The binder covered a largely helical surface of the urease accessory protein UreF from Steroidobacteraceae, where aliphatic side chains and tryptophans lay among charged and polar residues.

Target sequence: MKDEPFALEWIAGVARCAIGTLDLPVLLRLHRAARLGDDDGLQRWGRFLLAARETEELRAEDRHMGSALARILRELGARLPSRNHPGYAEMFAVACVHWNIGEDEVLQAYAWAWAENQVLAAVKLVPLGQSAGQRMLHALVPLLEEIAVQAFDIDDEGIGACAVMQGLASARHETQYTRLFRS

Starting minibinder, 67 residues: MTFREIFEIYEEAVEMLIDSGGDAEAIFEEADNSQNSGFYKLILALVLVRFIVFFDDDDDDDDDDDE

This is the structural model for those sequences.
Amino acid sequence: MKDEPFALEWIAGVARCAIGTLDLPVLLRLHRAARLGDDDGLQRWGRFLLAARETEELRAEDRHMGSALARILRELGARLPSRNHPGYAEMFAVACVHWNIGEDEVLQAYAWAWAENQVLAAVKLVPLGQSAGQRMLHALVPLLEEIAVQAFDIDDEGIGACAVMQGLASARHETQYTRLFRS
Amino acid sequence: MTFREIFEIYEEAVEMLIDSGGDAEAIFEEADNSQNSGFYKLILALVLVRFIVFFDDDDDDDDDDDE
Repeated sequence: MKDEPFALEWIAGVARCAIGTLDLPVLLRLHRAARLGDDDGLQRWGRFLLAARETEELRAEDRHMGSALARILRELGARLPSRNHPGYAEMFAVACVHWNIGEDEVLQAYAWAWAENQVLAAVKLVPLGQSAGQRMLHALVPLLEEIAVQAFDIDDEGIGACAVMQGLASARHETQYTRLFRS
Repeated sequence: MTFREIFEIYEEAVEMLIDSGGDAEAIFEEADNSQNSGFYKLILALVLVRFIVFFDDDDDDDDDDDE
């Protein structure tokens, strides 16, 4: 069980300082831009978020997930911006507008989907058992609710302040973390 | 909507995809009949993204069992 508390604390730290202060406030702006048909705003905030990813590996992952979601949305008849290099959060916002999902739910769904992906990775890589994964997800819920609410209060100048600090730690930890979880 | 409700929708979406053998179009049509159909469709799309990313990591076409 030593590995479960370690993984949970790591995921919670990234959620609080990166997801909550960077991804979610940017996603709110992406959603508003998508709802208003503001393609320039979509592109501007999408590029902002992509540039904020600390490493090329993180940017490539973001683009890969964004491309996958864009492919699904295109198959389902959603209207996509034609000149984007689609990032995940940008396509997530487009999906939510297409399906009439409001701002509160957009942030909650994104935070949950992110957390679930992190927990799934921990289950596979550490490894942890399925019961450990479920415990971690349930333990994260209060934090996910908190950061989804707090994102509304972050103005443009506050976006990413904590994420810069967490991004530096994540870049170093991500290399060691991947090897540790694989062991 | 609460995170408990999100958990329930997600679990249902995963079961539907497994039971269907991955026929996403059929499942998306069935989601139209559910309460909160837009949210169900979002969750289904997110599950599909995971399948695409996890199982489509390899070179395309080279991994296909079909010739």

All structures were modelled, and their estimated effects on binding were not tested by experiment.

The binder's first helix laid Phe3, Ile6, Phe7 and Tyr10 around the target's Trp112, and its second helix contributed Phe28. Its third helix ran from the target's Trp99 past Ile72 to His64, and supplied Arg50 for a salt bridge to the target's Glu116. Each step altered the best design so far, called the baseline.

Step 1 made the replacement Val53→Ile in the third helix, and predicted binding stayed about the same. Both side chains rested on the target's His64 and Met65, so the extra carbon found no new partner. The starting design remained the baseline.

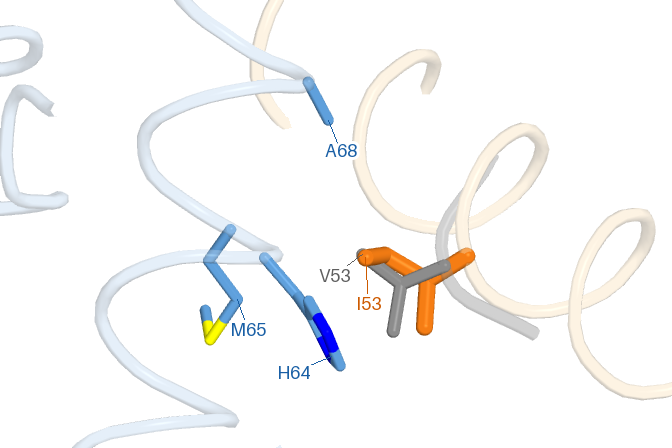
Val53→Ile, with the old side chain in gray, the new one in orange and the target's His64, Met65 and Ala68 in blue. Throughout, dashed lines are the polar contacts of just the one model drawn; the text counts only contacts that most of the models share.

In step 2, Ala45→Met was predicted to weaken binding. Alanine had sat against the target's Trp99, whereas the methionine variant could not be placed reliably on the target. A methyl group lets a helix approach an indole ring closely, and the longer side chain probably lacked room. Alanine was retained.

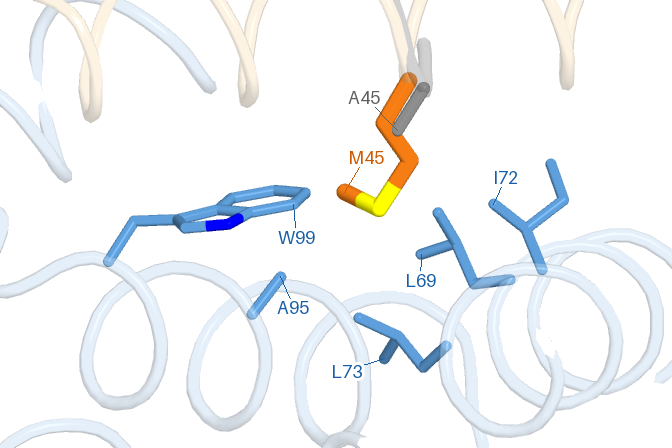
Ala45→Met near the target's Leu69, Ile72 and Trp99.

Step 3 combined Val49→Tyr with Arg50→His, and the modelled interaction got weaker. Valine had touched the target's Ala68 and Leu69, while arginine had paired with Glu116, hydrogen-bonded to Asn117 and leaned on Leu120. No dependable binding arrangement emerged for the variant, which was set aside. Tyrosine may have been too bulky, or the shorter, mostly neutral histidine a poor partner for glutamate.

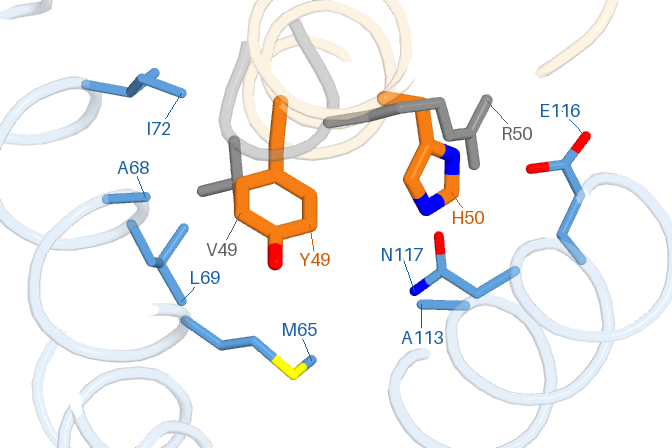
Val49→Tyr and Arg50→His with the target's Ala68, Leu69, Glu116 and Asn117.

With Glu11→Arg and Leu42→Trp in step 4, predicted binding was far weaker. Glu11 had only grazed the target's Gln134, but Leu42 had nestled among its Phe92, Cys96, Trp99 and Ile101. Overfilling that hydrophobic site was a plausible cause, although the variant's position was uncertain and the charge reversal could have contributed. Neither replacement was kept.

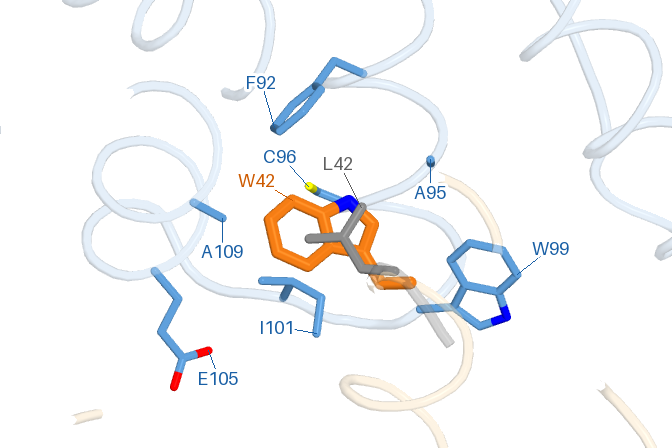
Leu42→Trp among the target's Phe92, Cys96, Trp99 and Ile101.

Step 5 introduced Tyr10→His into the first helix, with little effect on predicted binding. Histidine preserved the hydrogen bond and contact with the target's Glu116, but its smaller ring no longer reached Trp112. That loss carried no evident cost, perhaps because other binder residues still covered the tryptophan. The baseline was unchanged.

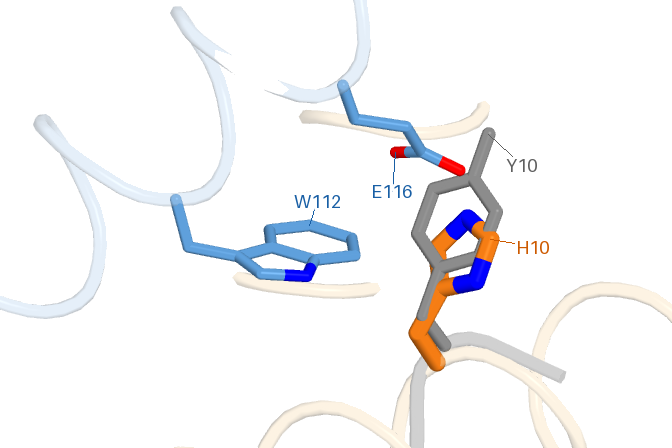
Tyr10→His beside the target's Trp112 and Glu116.

The Phe28→Tyr variant of step 6 was comparable to the baseline by the score. Either ring extended from the second helix to the target's Leu76 and Trp99. The added hydroxyl group made no hydrogen bond across the interface, and phenylalanine stayed.

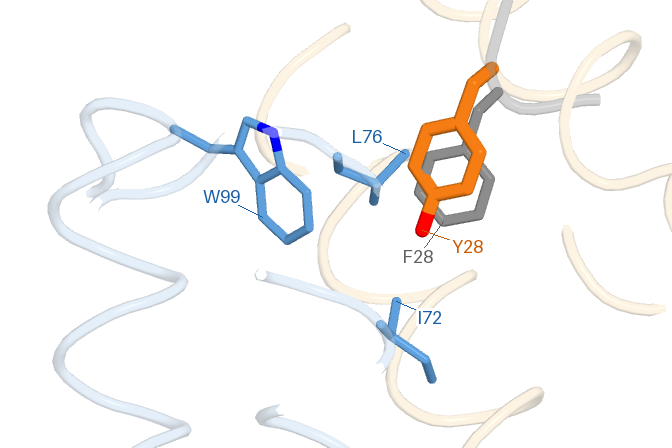
Phe28→Tyr with the target's Ile72, Leu76 and Trp99.

Step 7 joined Lys41→Phe, Ala45→Phe, Val53→Ile and Phe54→Leu, giving a design predicted to bind far worse. In the baseline, Lys41 and Ala45 both met the target's Trp99, and Phe54 met its Leu120. The variant had no trustworthy placement and was dropped. Since Val53→Ile alone had been neutral and methionine at position 45 unfavorable, crowding by Phe45 was a reasonable suspect, though it was not tested separately.

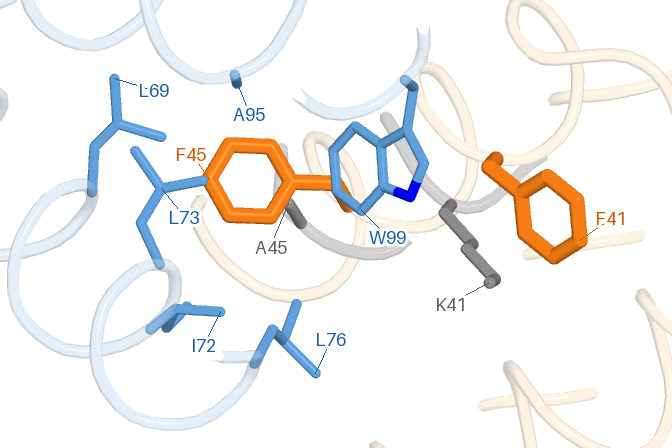
Ala45→Phe and Lys41→Phe near the target's Ile72, Leu76 and Trp99.

In step 8, Val53→Arg left the modelled interaction about as strong as before. Arginine maintained contact with the target's His64 and Met65 and added a salt bridge to Glu61, while the binder's Leu46 lost touch with the target's Tyr88. Salt bridges near solvent often yield little, because both charges give up favorable interactions with water, and that may have applied here. Valine was kept.

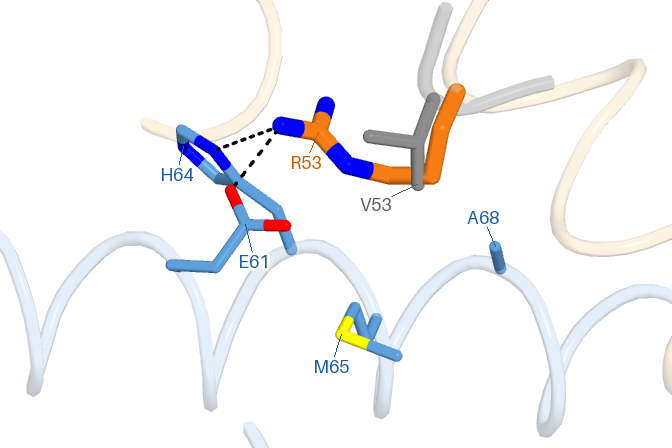
Val53→Arg with the target's Glu61, His64 and Met65.

Step 9 tried Phe28→Met, and the design was predicted to bind about equally well. Methionine held on to the target's Leu76 but gave up Trp99, suggesting that an aromatic ring was dispensable at this position. The replacement was not adopted.

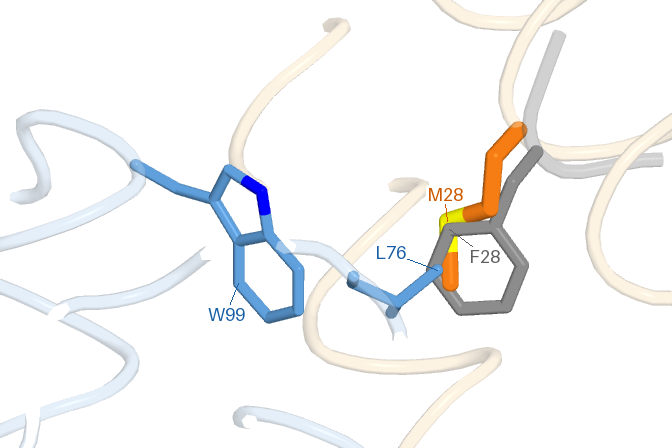
Phe28→Met beside the target's Leu76 and Trp99.

Together, Phe3→Lys, Glu25→Asn, Gly38→Phe and Leu48→Trp were predicted to weaken binding greatly in step 10. Phe3 had fitted among the target's Gln108, Trp112, Val141, Leu144 and Glu145, and Leu48 against its Ile72. Gly38 had just brushed the target's Trp99 and Ile101, and Glu25 had no consistent partner. The new complex was too uncertain to interpret, but a charge in place of the packed ring, or added bulk at position 38 or 48, could have spoiled the fit. All were discarded.

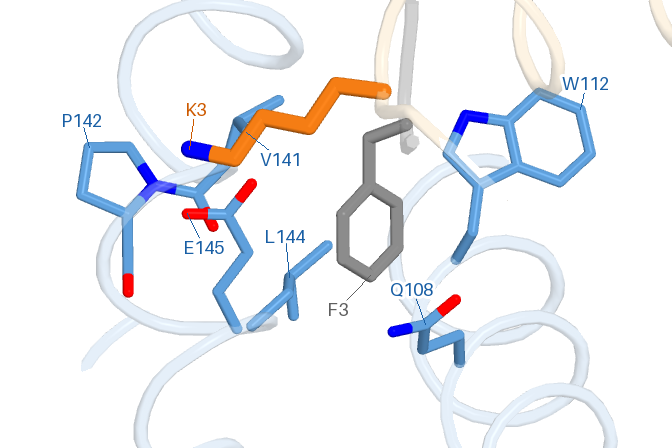
Phe3→Lys, with the variant superimposed on the earlier design's pose, near the target's Trp112, Val141 and Leu144.

Step 11, Arg50→Lys, made no appreciable difference to predicted binding. Lysine reproduced the salt bridge to the target's Glu116 and the hydrogen bond to Asn117, though it lost contact with Leu120. A positive charge on a long, flexible side chain therefore seemed sufficient. Arginine remained in the baseline.

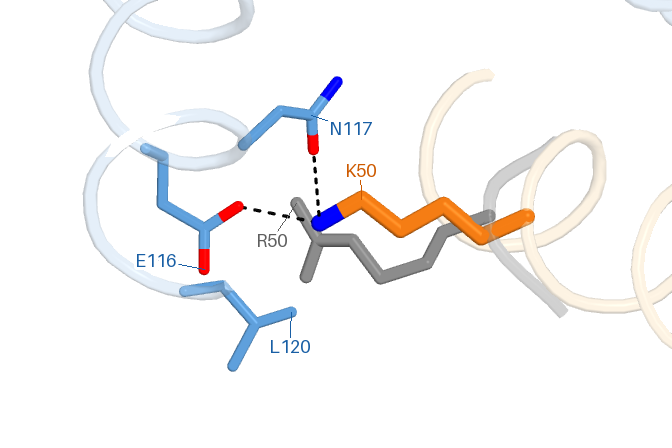
Arg50→Lys with the target's Glu116, Asn117 and Leu120.

Step 12 brought together Glu25→Gln, Phe39→Tyr, Leu42→Ile and Arg50→Val, and the result was far inferior by the score. The binder found no well-defined position on the target, and the baseline stood. Valine could not supply the salt bridge that arginine and lysine had shared. However, the branching of isoleucine might also have disturbed the Leu42 site, and a hydroxyl might not have suited Phe39's place against the target's Ile101, Glu105 and Ala109.

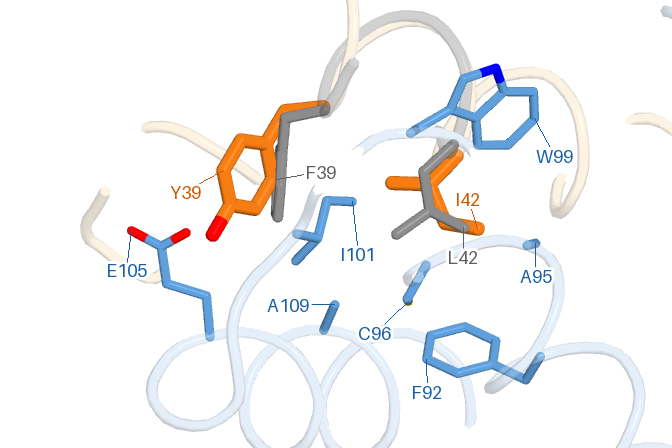
Leu42→Ile and Phe39→Tyr near the target's Cys96, Trp99, Ile101 and Glu105.

In step 13, Tyr10→Trp was paired with Val49→Ala, and the modelled interaction got stronger. Tryptophan gave up the hydrogen bond to the target's Glu116 but still lay against that residue and Trp112, and it reached Ala113 as well. Alanine retained valine's contacts with the target's Ala68 and Leu69.

Nearby, the binder's Arg50 gained a hydrogen bond to the backbone of the target's Ala113 and settled against Met65 and Asn117 instead of Leu120. The binder's Phe7 lost contact with the target's Leu137. A broader ring on one helix and a smaller side chain on another may have seated the binder more snugly, although their contributions could not be separated. Both entered the baseline.

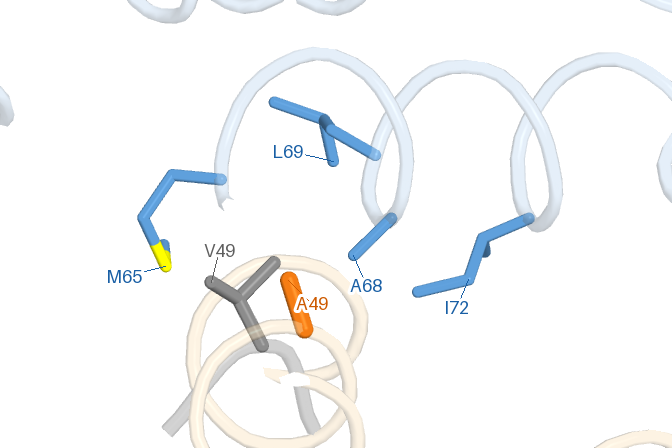
Val49→Ala with the target's Met65, Ala68, Leu69 and Ile72.

Step 14 applied Ile18→Glu, Ala24→Ile, Asp58→Tyr and Asp60→Pro, and the design was predicted to bind better. Ile24 in the second helix made only a glancing contact with the target's Glu75. Position 18 in the first helix and positions 58 and 60 in the acidic tail had no lasting contact before or after. The binder's Phe7 now touched the target's Gln134, but the contacts did not clearly explain the gain. All four replacements were carried forward.

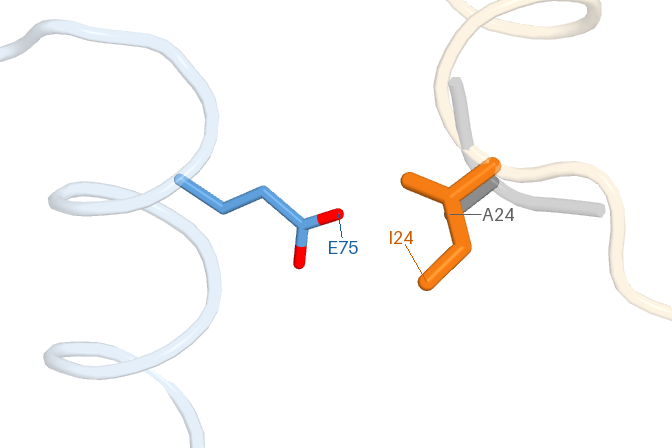
Ala24→Ile beside the target's Glu75.

After Phe39→Gln in step 15, predicted binding was essentially unchanged. The ring's packing against the target's Ile101, Glu105 and Ala109 gave way to a hydrogen bond with Glu105, and the binder's Phe7 lost its new contact. The polar interaction may have offset the lost packing. Phenylalanine stayed in the baseline.

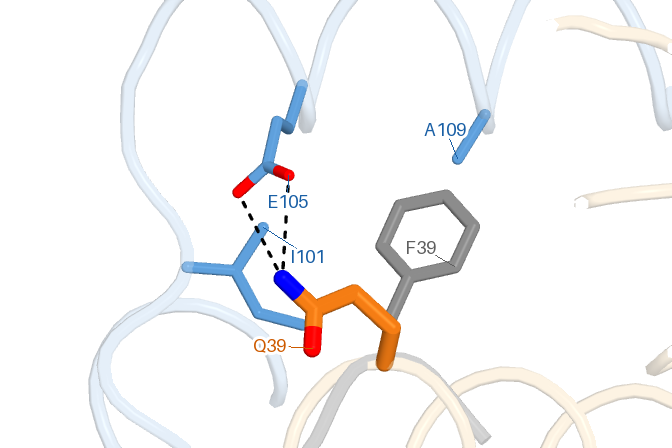
Phe39→Gln with the target's Ile101, Glu105 and Ala109.

In step 16, Phe28→Leu was predicted to strengthen binding. Leucine kept contact with the target's Leu76 and exchanged Trp99 for Glu75, while the binder's Ala31 also came to rest on Leu76. Removing the ring was unlikely to be the whole reason, since methionine had brought no gain in an earlier baseline. Leucine's compact, branched shape may have fitted this target helix more closely, and it was adopted.

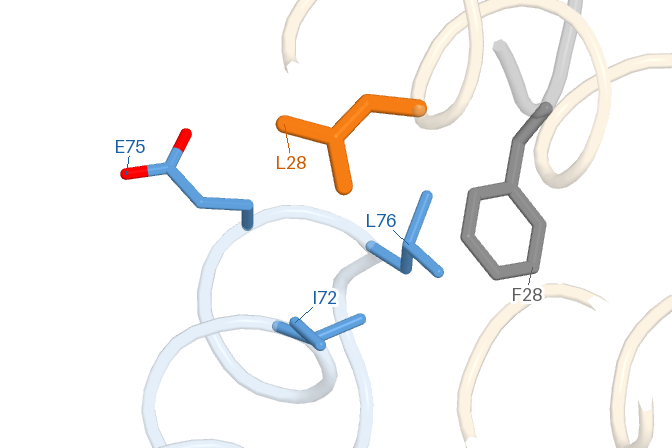
Phe28→Leu, with the old binder superimposed on the new pose, near the target's Ile72, Glu75 and Leu76.

Step 17 placed Gly38→Pro early in the third helix, and predicted binding was stronger. Where glycine had scarcely reached the target's Trp99 and Ile101, proline lay against Trp99. The backbone of the binder's Met1 gained a hydrogen bond to the target's Gln108, and the binder's Leu28 reached the target's Ile72. Meanwhile, the binder's Leu42 and Leu46 parted from the target's Phe92 and Tyr88, respectively. Proline probably helped by offering a small nonpolar surface to the indole ring and stiffening the backbone. It joined the baseline.

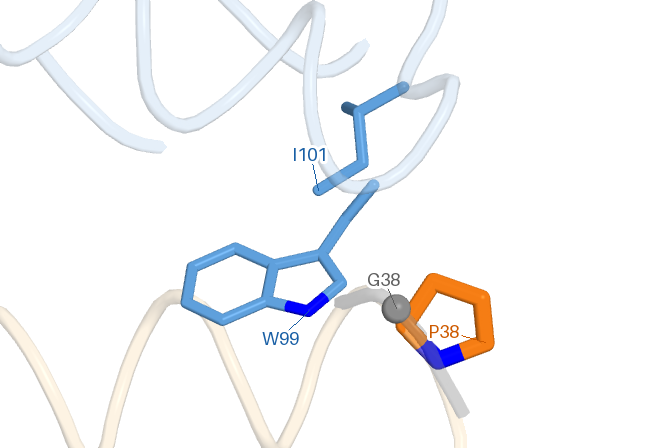
Gly38→Pro beside the target's Trp99 and Ile101.

With Leu48→Asp in step 18, the modelled interaction got much weaker. Aspartate still touched the target's Ile72, but the binder's Leu28 lost both Ile72 and Glu75, and its Met1 hydrogen bond disappeared. The binder's Leu42 and Leu46 regained their former partners and Pro38 reached the target's Ile101, without making up the difference. The likely penalty was stripping water from a carboxylate beside a hydrocarbon that offered no hydrogen bond in return. Leucine was retained.

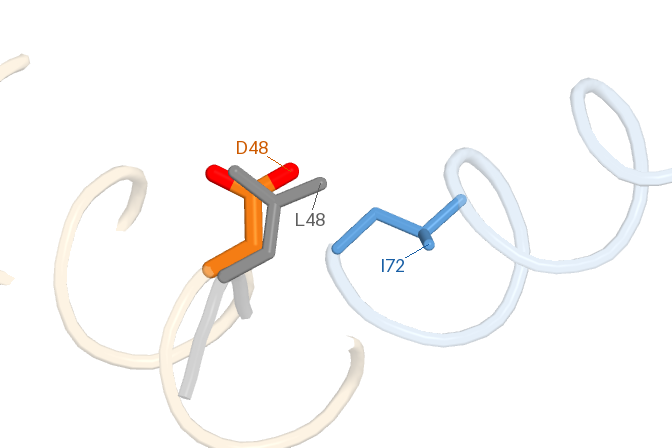
Leu48→Asp against the target's Ile72.

The best design was thus the baseline from step 17, which was predicted to bind far better than the start. It carried Tyr10→Trp, Ile18→Glu, Ala24→Ile, Phe28→Leu, Gly38→Pro, Val49→Ala, Asp58→Tyr and Asp60→Pro.

Final sequence: MTFREIFEIWEEAVEMLEDSGGDIEAILEEADNSQNSPFYKLILALVLARFIVFFDDYDPDDDDDDE

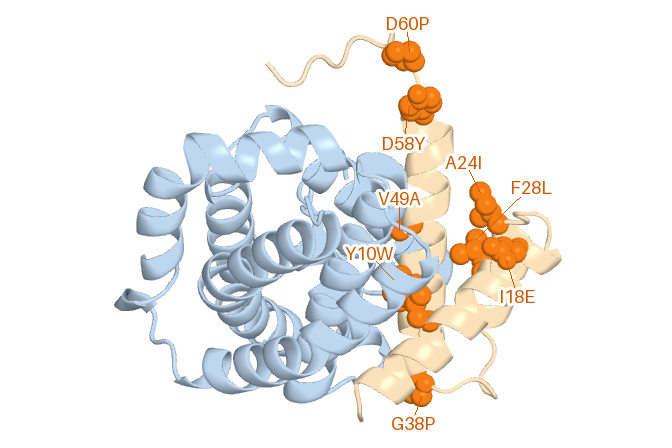
The whole final complex, with the target in pale blue, the binder in pale orange and side chains that differ from the start as orange spheres.

Overall, the predictions favored a closely fitted, mostly nonpolar binding face. Aromatic residues at binder positions 3, 7 and 10 surrounded the target's Trp112, while Pro38, Lys41, Leu42 and a small Ala45 enclosed its Trp99. Leucines at positions 28 and 48 covered the target's Ile72, and alanine at 49 was favored in combination with tryptophan at 10. Position 50 was well served by a long, positively charged side chain facing the target's Glu116, whereas positions 39 and 53 tolerated polar alternatives without gain. The predictions argued most directly against extra bulk at position 45 and a negative charge at 48. Less certainly, because those replacements came in groups, they discouraged large aromatic rings at 38, 42, 48 and 49, lysine at 3, and loss of the positive charge at 50.